Trm112 and a nanobody: single mutations across one interface

Today's target is a bacterial Trm112 family protein, and its sequence is MPIKDELLKILCCPVSKETVRMMTKKELEQVNSHITDSSCILIEFRSVGGEIIDQKLEEGLITIDEKIIYQVRNNIPHMIPEQGIYVPIDFQFTQLEAT
The binder is a nanobody, and it starts out as QVQLVESGGGLVQAGGSLRLSCAASGNISDVYVMGWYRQTPGSQRELVATIVAKNNIFAGNTNYVDSVKGRFTISGDNAKNTVYLQMSSLKPEDTAVYYCNLRDVDYSRYEVYQYWGQGTQVTVSS

Folding the sequences together gives this model.
């Protein structure tokens, strides 16, 4: 069961206090392609606790300002502060272009 | 449909100041991010600053690229649905086209829709 909109709007990042949203499918694919591509050494995703992220994400929550990701597994958000995943400062997500 | 209108660019001497404005109009959701990007010829647009809006309030959650921290300030005016970029201590390296950006969050579809202004030129002479 997907996470309801009302819950998402009140959830906060335990690190930055910023509200979160679900990652888009495009965003998830972009992150996972960098995580699983051993030739991609320019972009490193690292947890708040210091671990390098080397397994692809199933789903994610991301702060509205696009700075921190939390994994969602089996529709359960894993919002433990040390397990937050920093988005590198120079990583820019592609979004849907509106006309 | 969202429209963004930038103003405030121009020519300024190094050390000077400019204030960019971006007015947003149209059907915008409860949660969105407005910001400024800049681009020089031959490069990708780079993030300069963002500010989060929730329930039509610019809540003060702001982000800046390191090269502008302490010199640029992003702010918003809720009544005018307008964001500003106050640029101080300008350097020739700040010369670029500055684009207003809005990222509108669709919670129900798990999508983000991006809108761009037409850009405004900022030129900093030495």
């Amino acid at each position: 069961m997907p996470i309801k909109d009302e819950l998402l709007k009140i959830l906060c990042c335990p690190v930055s206090k910023e509200t979160v949203r679900m990652m888009t499918k495009k965003e998830l694919e972009q992150v996972n392609s960098h995580i699983t591509d051993s030739s991609c050494i320019l972009i490193e995703f690292r947890s708040v606790g210091g671990e390098i992220i080397d397994q692809k994400l199933e789903e994610g929550l991301i702060t509205i300002d696009e700075k921190i990701i939390y994994q969602v597994r089996n529709n359960i958000p894993h919002m433990i502060p040390e397990q937050g995943i920093y988005v590198p400062i120079d990583f820019q997500f592609t979004q849907l272009e509106a006309t | 449909q969202v429209q963004l209108v930038e103003s405030g660019g121009g020519l300024v001497q190094a050390g000077g100041s400019l204030r960019l404005s971006c007015a947003a109009s149209g059907n915008i959701s409860d949660v969105y991010v407005m910001g400024w990007y800049r681009q020089t010829p031959g490069s990708q647009r780079e993030l300069v600053a963002t500010i989060v809006a929730k329930n039509n309030i610019f809540a003060g959650n702001t982000n800046y690229v390191d090269s502008v921290k302490g010199r640029f300030t992003i702010s918003g005016d809720n009544a005018k649905n307008t964001v500003y970029l106050q640029m101080s201590s300008l350097k020739p390296e700040d010369t670029a086209v500055y684009y207003c950006n809005l990222r509108d969050v669709d919670y129900s579809r798990y999508e983000v829709y991006q809108y761009w202004g037409q850009g405004t030129q900022v030129t900093v002479s030495s």
Everything here is computed rather than measured: the structures are models, and each change in binding reflects how a structure prediction model rates that variant's interface.

Our first step is V31F. Engagement of the target by the V31F variant is predicted to wane sharply, so the starting design remains the best so far. Residues are counted straight along each chain, and position 31 of the binder lies in CDR1, the first of a nanobody's three binding loops. There, Val31 rests against the target's Ile64, one small nonpolar side chain against another. With phenylalanine, the model no longer settles on a way of binding, so we can't read any new contacts. One possible reason is that Phe31 brings a large, wholly nonpolar ring to a spot with charge close by: the neighboring binder residue, Asp30, forms a salt bridge with the target's Lys9.

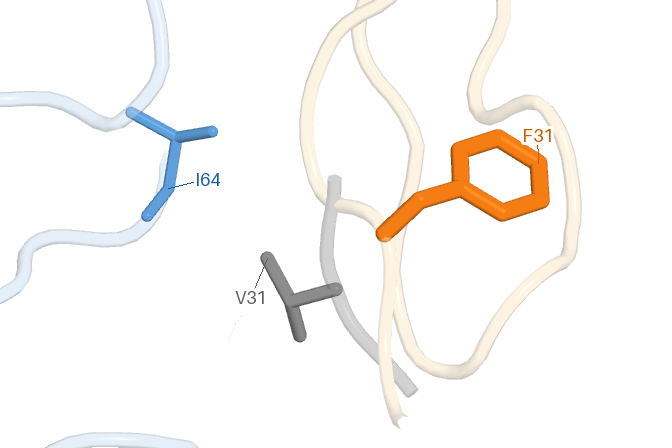
V31F in CDR1, with the old side chain in gray, the new one in orange and the target's Ile64 in blue, the variant laid onto the earlier pose. Each close-up shows one of several predicted models, with close polar atoms joined by dashes; only those that persist from model to model count as bonds in the text.

The next step is V52N, in CDR2. The complex formed by the target and the binder bearing V52N is likely far looser than with the best design so far, and the mutation is dropped. Val52 packs against three target residues: Glu18, Ile64 and Asp65. Asparagine is close to valine in size but polar, and the model finds no arrangement it can trust with it in place. The likely trouble is that asparagine gives up a nonpolar contact with Ile64 that valine makes naturally.

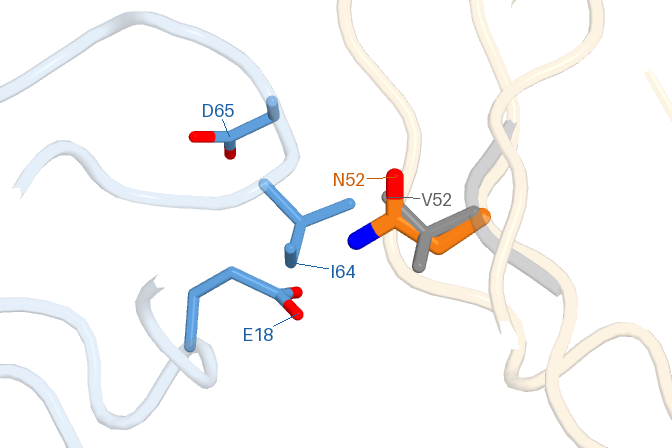
V52N in CDR2 beside the target's Glu18, Ile64 and Asp65, the variant laid onto the earlier pose.

Now we move to CDR3, the third loop, with Y115L. Y115L is a predicted gain for binding, and it becomes the best design so far. In the starting design, Tyr115 packs against the target's Ala98, near the end of the target chain. Leu115 makes only slight contact there. Instead another binder residue, Tyr113, now reaches Ala98 while keeping its place on Leu96. My reading is that the smaller leucine leaves room for Tyr113 to take over that contact.

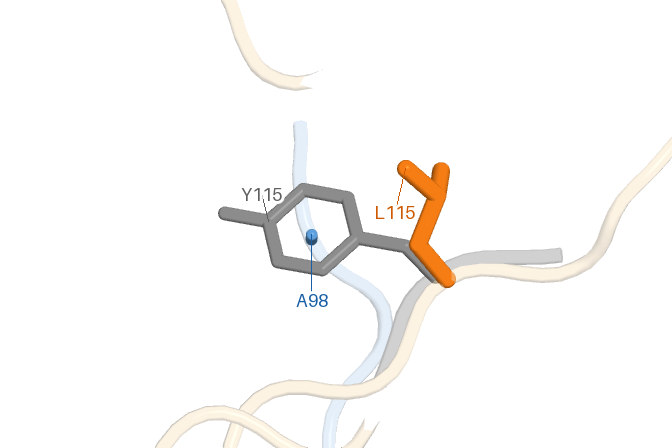
Y115L in CDR3, with the target's Ala98.

We stay in CDR3 for E111L. Engagement of the target by the E111L variant is predicted to wane strongly, so the Y115L design stays in front. Glu111 lies against the target's Leu96, and the model gives no dependable pose once leucine replaces it. That is a puzzle, because leucine against leucine is normally a comfortable pairing. The mutation does remove a negative charge, but the model shows no charged partner for Glu111, so the contacts don't explain this loss.

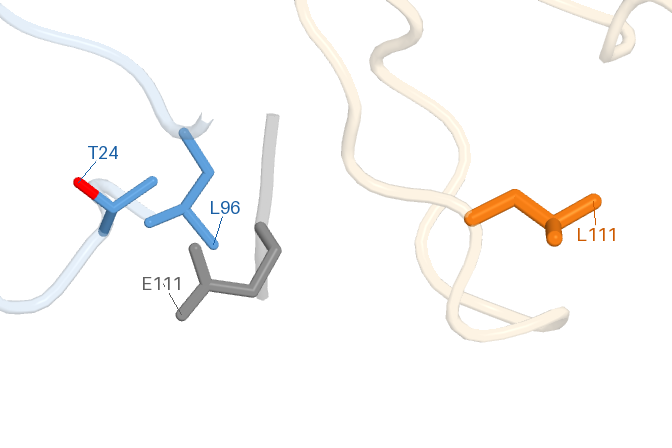
E111L in CDR3 near the target's Thr24 and Leu96, the variant laid onto the earlier pose.

Back to CDR2 for V52Y. The complex formed by the target and the binder bearing V52Y is likely much looser than with the best design so far, and we set it aside. Remember that Val52 touches Glu18, Ile64 and Asp65 on the target. With tyrosine, the binder is modelled in a different pose altogether, where Tyr52 packs against the target's Gly49 and Gly50 and hydrogen-bonds to the backbone of Gly49. So the new side chain does find contacts, but in the wrong neighborhood for the rest of this interface. Tyrosine is probably too large for the space valine fills.

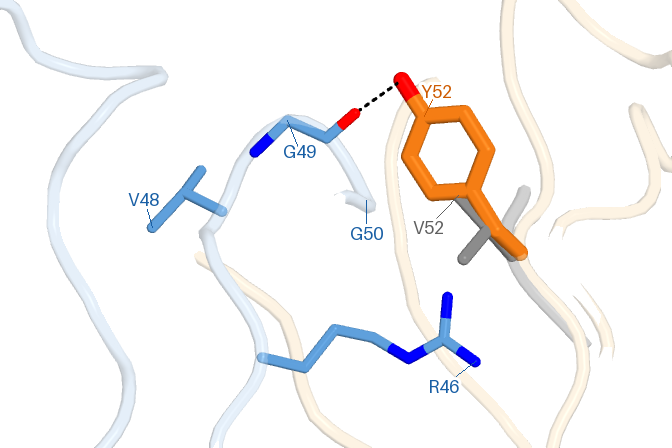
V52Y in CDR2 with the target's Arg46, Val48, Gly49 and Gly50, the old binder laid onto the new pose.

Next comes Y113F, one of the smallest changes chemistry allows: it removes a single hydroxyl group. Y113F is predicted to be a large loss for binding, and it isn't kept. Tyr113, in CDR3, packs against the target's Leu96 and Ala98. Phe113 holds on to Leu96 but loses Ala98, and elsewhere the binder's Asn63 loses its hydrogen bond to the target's Asp65. Since the ring itself is still there, the inference is that tyrosine's polar hydroxyl matters here, although the contacts don't show how.

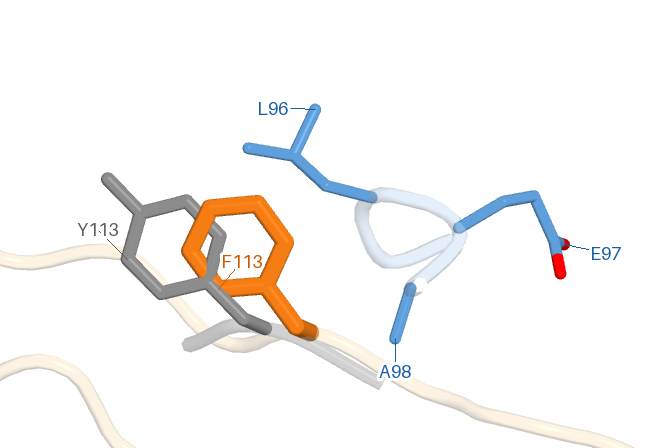
Y113F in CDR3 with the target's Leu96, Glu97 and Ala98.

Further back in CDR3 we try Y107R. Engagement of the target by the Y107R variant is predicted to persist about unchanged, and the best design so far stays as it was. That's surprising when you look at what Tyr107 does. It packs against Asp5, Leu8, Lys9 and Arg21 of the target and hydrogen-bonds to the backbone of Val20. Arg107 only grazes Asp5, Lys9 and Thr19, and the salt bridge between the binder's Asp30 and the target's Lys9 goes too. The contacts don't tell us what makes up for those losses.

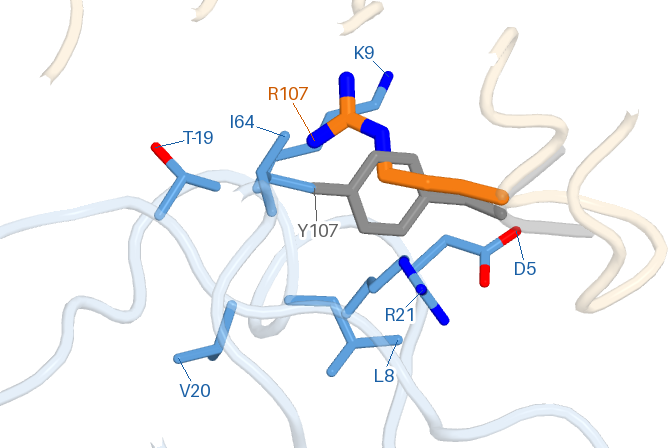
Y107R in CDR3 with the target's Asp5, Leu8, Lys9, Thr19, Val20, Arg21 and Ile64.

The next mutation is R103Y, near the start of CDR3. The complex formed by the target and the binder bearing R103Y is likely far looser than with the best design so far, so arginine stays. Arg103 forms a salt bridge with the target's Glu66 and packs against it as well. With tyrosine there, the predicted complex loses its definition. The simplest inference is charge: tyrosine is large and can be polar, but it has no positive charge to offer Glu66.

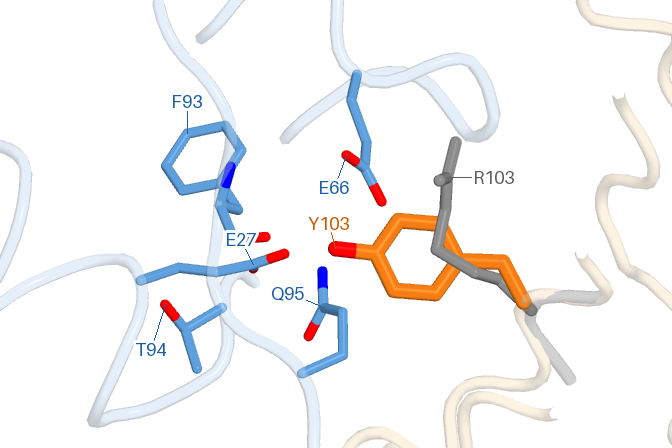
R103Y in CDR3 near the target's Glu27, Glu66, Phe93, Thr94 and Gln95, the variant laid onto the earlier pose.

We return to position 111 with E111S. E111S is predicted to be a large loss for binding, and Glu111 stays. The glutamate, you'll recall, lies against the target's Leu96. Serine is small and polar where leucine was large and nonpolar, yet here too the model can't place the binder with any assurance. What the two replacements share is the missing negative charge. That may be the thread, but with no charged partner in view, it remains a guess.

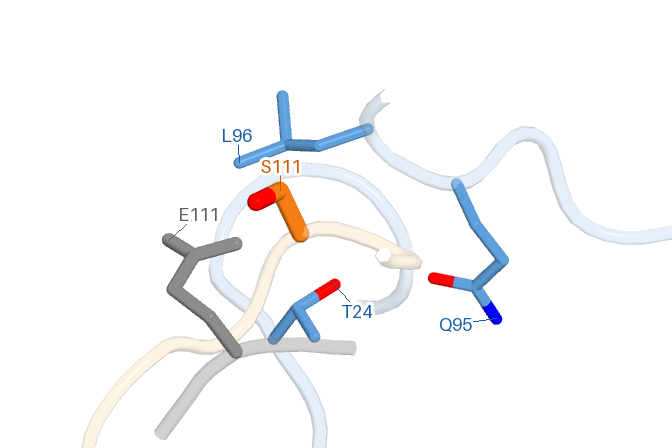
E111S in CDR3 near the target's Thr24, Gln95 and Leu96, the variant laid onto the earlier pose.

In CDR2, the step is K54I. Engagement of the target by the K54I variant is predicted to fall away steeply, and it isn't carried forward. Lys54 forms a salt bridge with the target's Glu18 and a hydrogen bond to Thr19. Isoleucine is nonpolar and can do neither, and the model comes back without a clear bound state. Losing the charge opposite Glu18 is the likely reason.

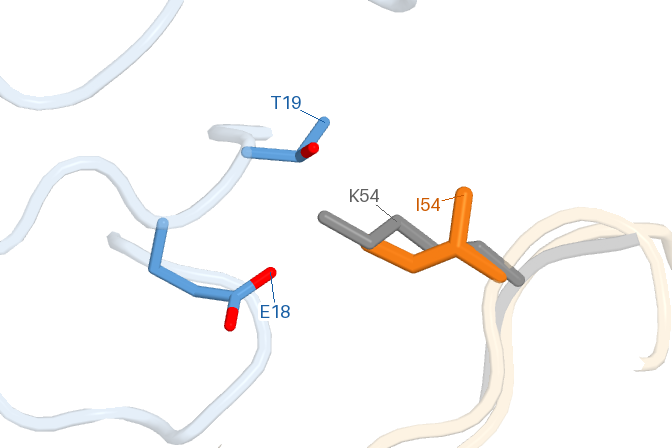
K54I in CDR2 with the target's Glu18 and Thr19, the variant laid onto the earlier pose.

Position 107 comes up again, this time as Y107V. The complex formed by the target and the binder bearing Y107V is likely looser than with the best design so far, so Tyr107 stays. Val107 makes no lasting contact with the target, so everything the tyrosine did is gone. The changes spread: the salt bridge from Asp30 to Lys9 is lost, the backbone of the binder's Asn61 drops its hydrogen bond to Glu18, and the binder's Val112 comes away from Arg21. The binder's Tyr37 does pick up the target's Gln92, but that evidently doesn't compensate. Valine is probably just too short to reach.

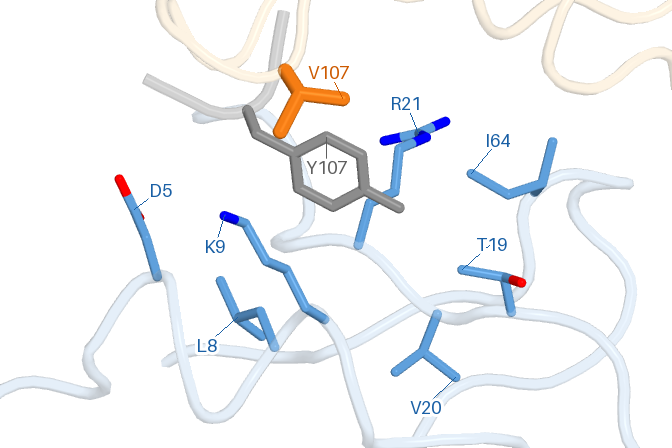
Y107V in CDR3 with the target's Asp5, Leu8, Lys9, Thr19, Val20, Arg21 and Ile64.

The same position takes a histidine next, Y107H. Y107H is a predicted loss for binding, and again we keep the tyrosine. Histidine is also a ring, but a smaller one. It makes only light contact with the target's Asp5 and Arg21, and the Asp30 to Lys9 salt bridge disappears once more. As with valine, shorter reach is a plausible cause. Arginine, which is long, did better here.

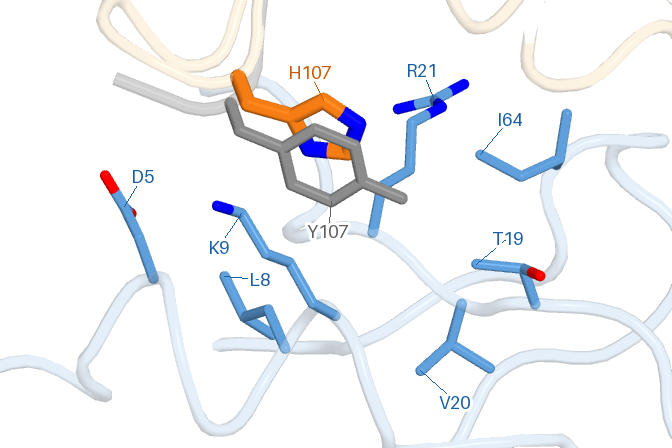
Y107H in CDR3 with the target's Asp5, Leu8, Lys9, Thr19, Val20, Arg21 and Ile64.

Now Y110R, also in CDR3. Engagement of the target by the Y110R variant is predicted to intensify, and this becomes the best design so far, with Y115L still in place. Tyr110 packs against the target's Met22, and Arg110 does the same; the long carbon part of arginine can cover a nonpolar side chain. The salt bridge between Asp30 and Lys9 is lost, yet the prediction still improves. The listed contacts, then, don't explain the gain.

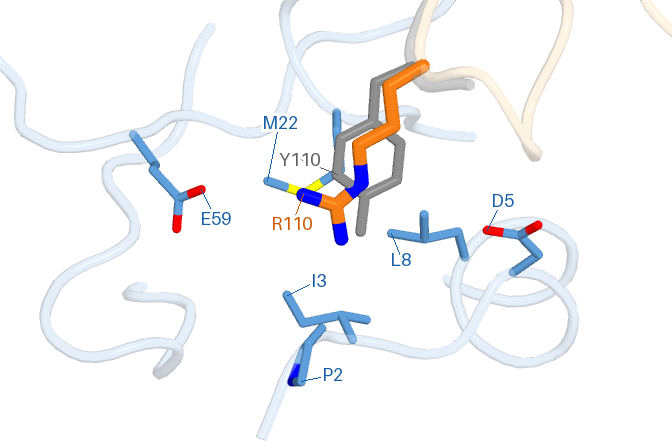
Y110R in CDR3 with the target's Pro2, Ile3, Asp5, Leu8, Met22 and Glu59.

We go back to CDR1 for V31Y. The complex formed by the target and the binder bearing V31Y is likely tighter than with the best design so far, so it is carried forward along with Y115L and Y110R. Val31 rests on the target's Ile64. Tyr31 turns its attention to Lys9 instead, and the binder's Val105 moves in on Ile64. An aromatic ring sits well against a positively charged side chain, and tyrosine, unlike phenylalanine, also has a polar group to show at this charged edge. That could be why the two rings fare so differently, though they were tried in different backgrounds.

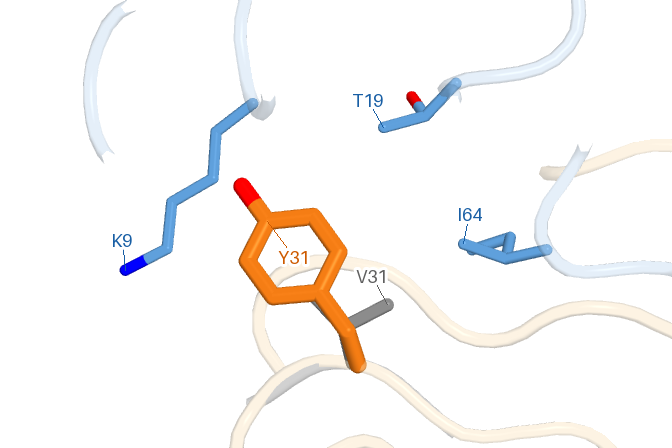
V31Y in CDR1 with the target's Lys9, Thr19 and Ile64.

The next step is K54Q, in CDR2. K54Q is predicted to be a large loss for binding, and the lysine stays. In the current design, Lys54 has its salt bridge with the target's Glu18, its hydrogen bond to Thr19 and some packing against Ile64. Glutamine is polar and fairly long, but uncharged, and the model can't commit to a pose. Set beside the isoleucine result, this suggests that polarity alone isn't enough and that the positive charge counts.

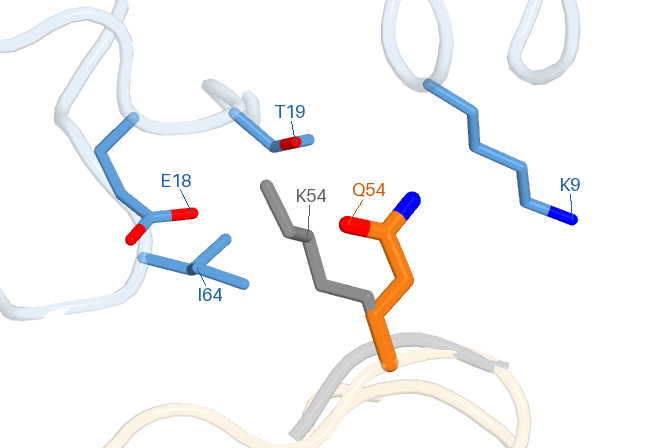
K54Q in CDR2 with the target's Lys9, Glu18, Thr19 and Ile64, the variant laid onto the earlier pose.

At position 103 we try R103G. Engagement of the target by the R103G variant is predicted to drop severely, and the best design so far doesn't change. Arg103 still holds the target's Glu66 through its salt bridge and its packing. Glycine has no side chain at all, so both are out of reach, and the predicted complex becomes uncertain. Like tyrosine before it, glycine leaves Glu66 without its positive partner, which is the likeliest reason.

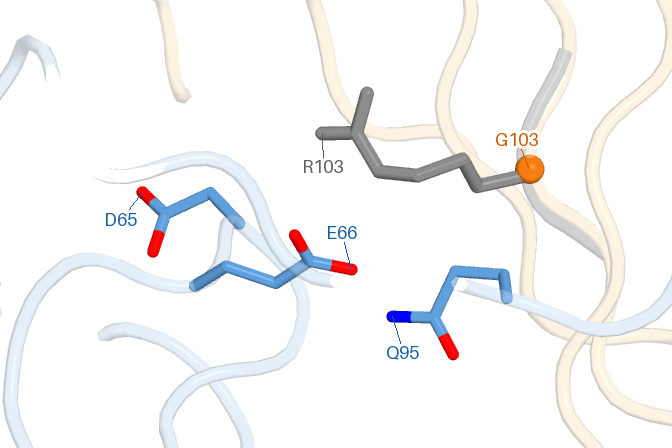
R103G in CDR3 with the target's Asp65, Glu66 and Gln95, the variant laid onto the earlier pose.

V52N now gets a second hearing, in the improved background. The complex formed by the target and the binder bearing V52N is likely far looser than with the best design so far, just as before, and valine stays. This time we can see where the asparagine goes. The binder shifts, and Asn52 hydrogen-bonds to the target's Glu44, leaving Glu18, Ile64 and Asp65 behind. Lys54 loses its packing on Ile64, and Asn61 loses two hydrogen bonds, one from its side chain to the backbone of Ser16 and one from its own backbone to Glu18. A polar side chain seems to suit the nonpolar part of this site poorly.

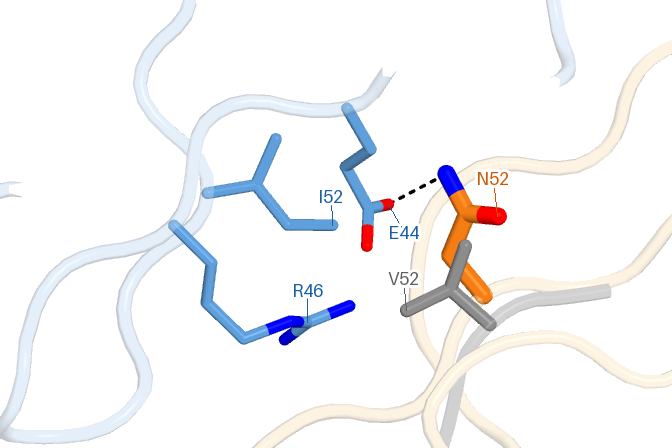
V52N in CDR2 with the target's Glu44, Arg46 and Ile52, the old binder laid onto the new pose.

Position 31, now a tyrosine, is changed again with Y31R. Y31R is predicted to be a large loss for binding, and Tyr31 stays. The tyrosine packs against the target's Lys9. Arginine would put a second positive charge next to that lysine, and the model returns no clear picture of the complex. Repulsion between like charges is the natural inference.

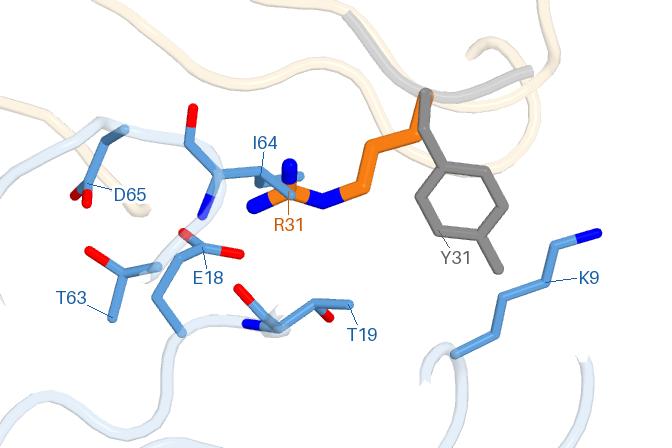
Y31R in CDR1 with the target's Lys9, Glu18, Thr19, Thr63, Ile64 and Asp65, the variant laid onto the earlier pose.

And then L115M, in CDR3. Engagement of the target by the L115M variant is predicted to hold about level, so the best design so far is left alone. Leu115 has only a light touch on the target's Ala98. Met115 packs against both Ala98 and Thr99, and the neighboring Gln114 gains a hydrogen bond to Glu97. More contacts, then, but no predicted benefit, and the contacts don't say why. Both side chains are nonpolar and flexible, so the position may simply accept either.

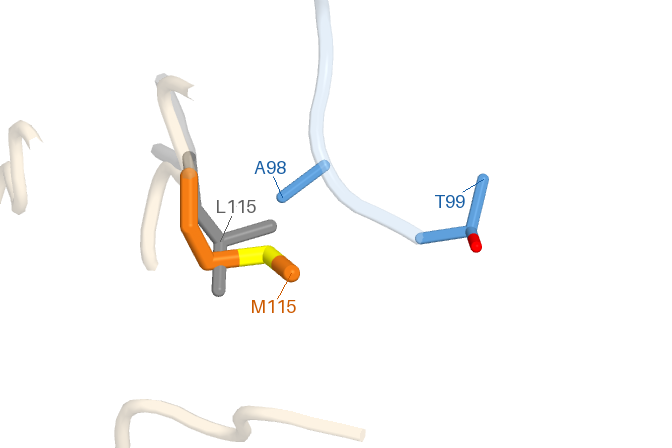
L115M in CDR3 with the target's Ala98 and Thr99.

That brings us to the overall best, which is the design reached at V31Y. It carries three mutations, Y115L, Y110R and V31Y, and is predicted to bind far better than the starting design. Its full sequence is QVQLVESGGGLVQAGGSLRLSCAASGNISDYYVMGWYRQTPGSQRELVATIVAKNNIFAGNTNYVDSVKGRFTISGDNAKNTVYLQMSSLKPEDTAVYYCNLRDVDYSRREVYQLWGQGTQVTVSS

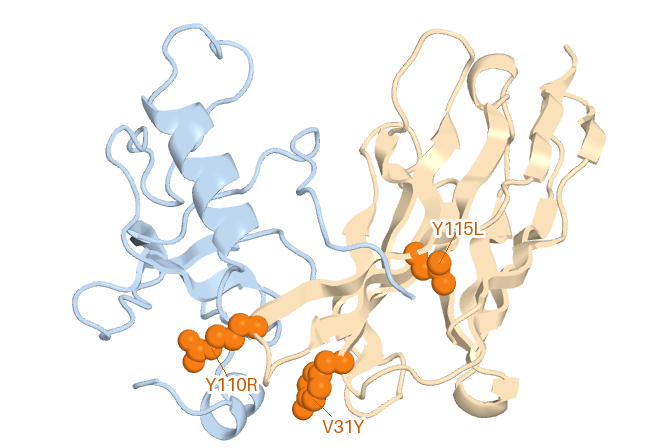
The whole final complex, with the target in pale blue, the binder in pale orange and the side chains that differ from the start as orange spheres.

So what does this target want from a binder? The predictions favor positive charge at two places: Lys54 facing the target's Glu18, and Arg103 facing Glu66. Every replacement tried at either position, polar or not, is a large predicted loss. Between them, position 52 wants a small nonpolar side chain against Ile64. Asparagine fails there in two backgrounds, and tyrosine sends the binder elsewhere.

Near Lys9, at position 31, tyrosine is favored. Avoid arginine, which repeats the target's own charge, and be wary of phenylalanine, though it was only tried in the starting design. At position 107, tyrosine covers a broad patch and shorter side chains do worse, but arginine holds level, so tyrosine isn't the only option. At 110, arginine is favored over tyrosine, for reasons the contacts don't reveal. The salt bridge from Asp30 to Lys9 looks dispensable, since the predicted gain at 110 comes despite losing it.

Along the end of the target chain, keep Tyr113 with its hydroxyl, and keep Glu111, even though its role is unclear. At 115, a flexible nonpolar side chain such as leucine or methionine is enough, and leucine is predicted to beat the bulkier tyrosine.

The broader lesson is to match charge where the target shows charge, to keep side chains small where space is tight, and not to judge a mutation by counting its contacts. Whether any of these designs truly binds is a question for the bench.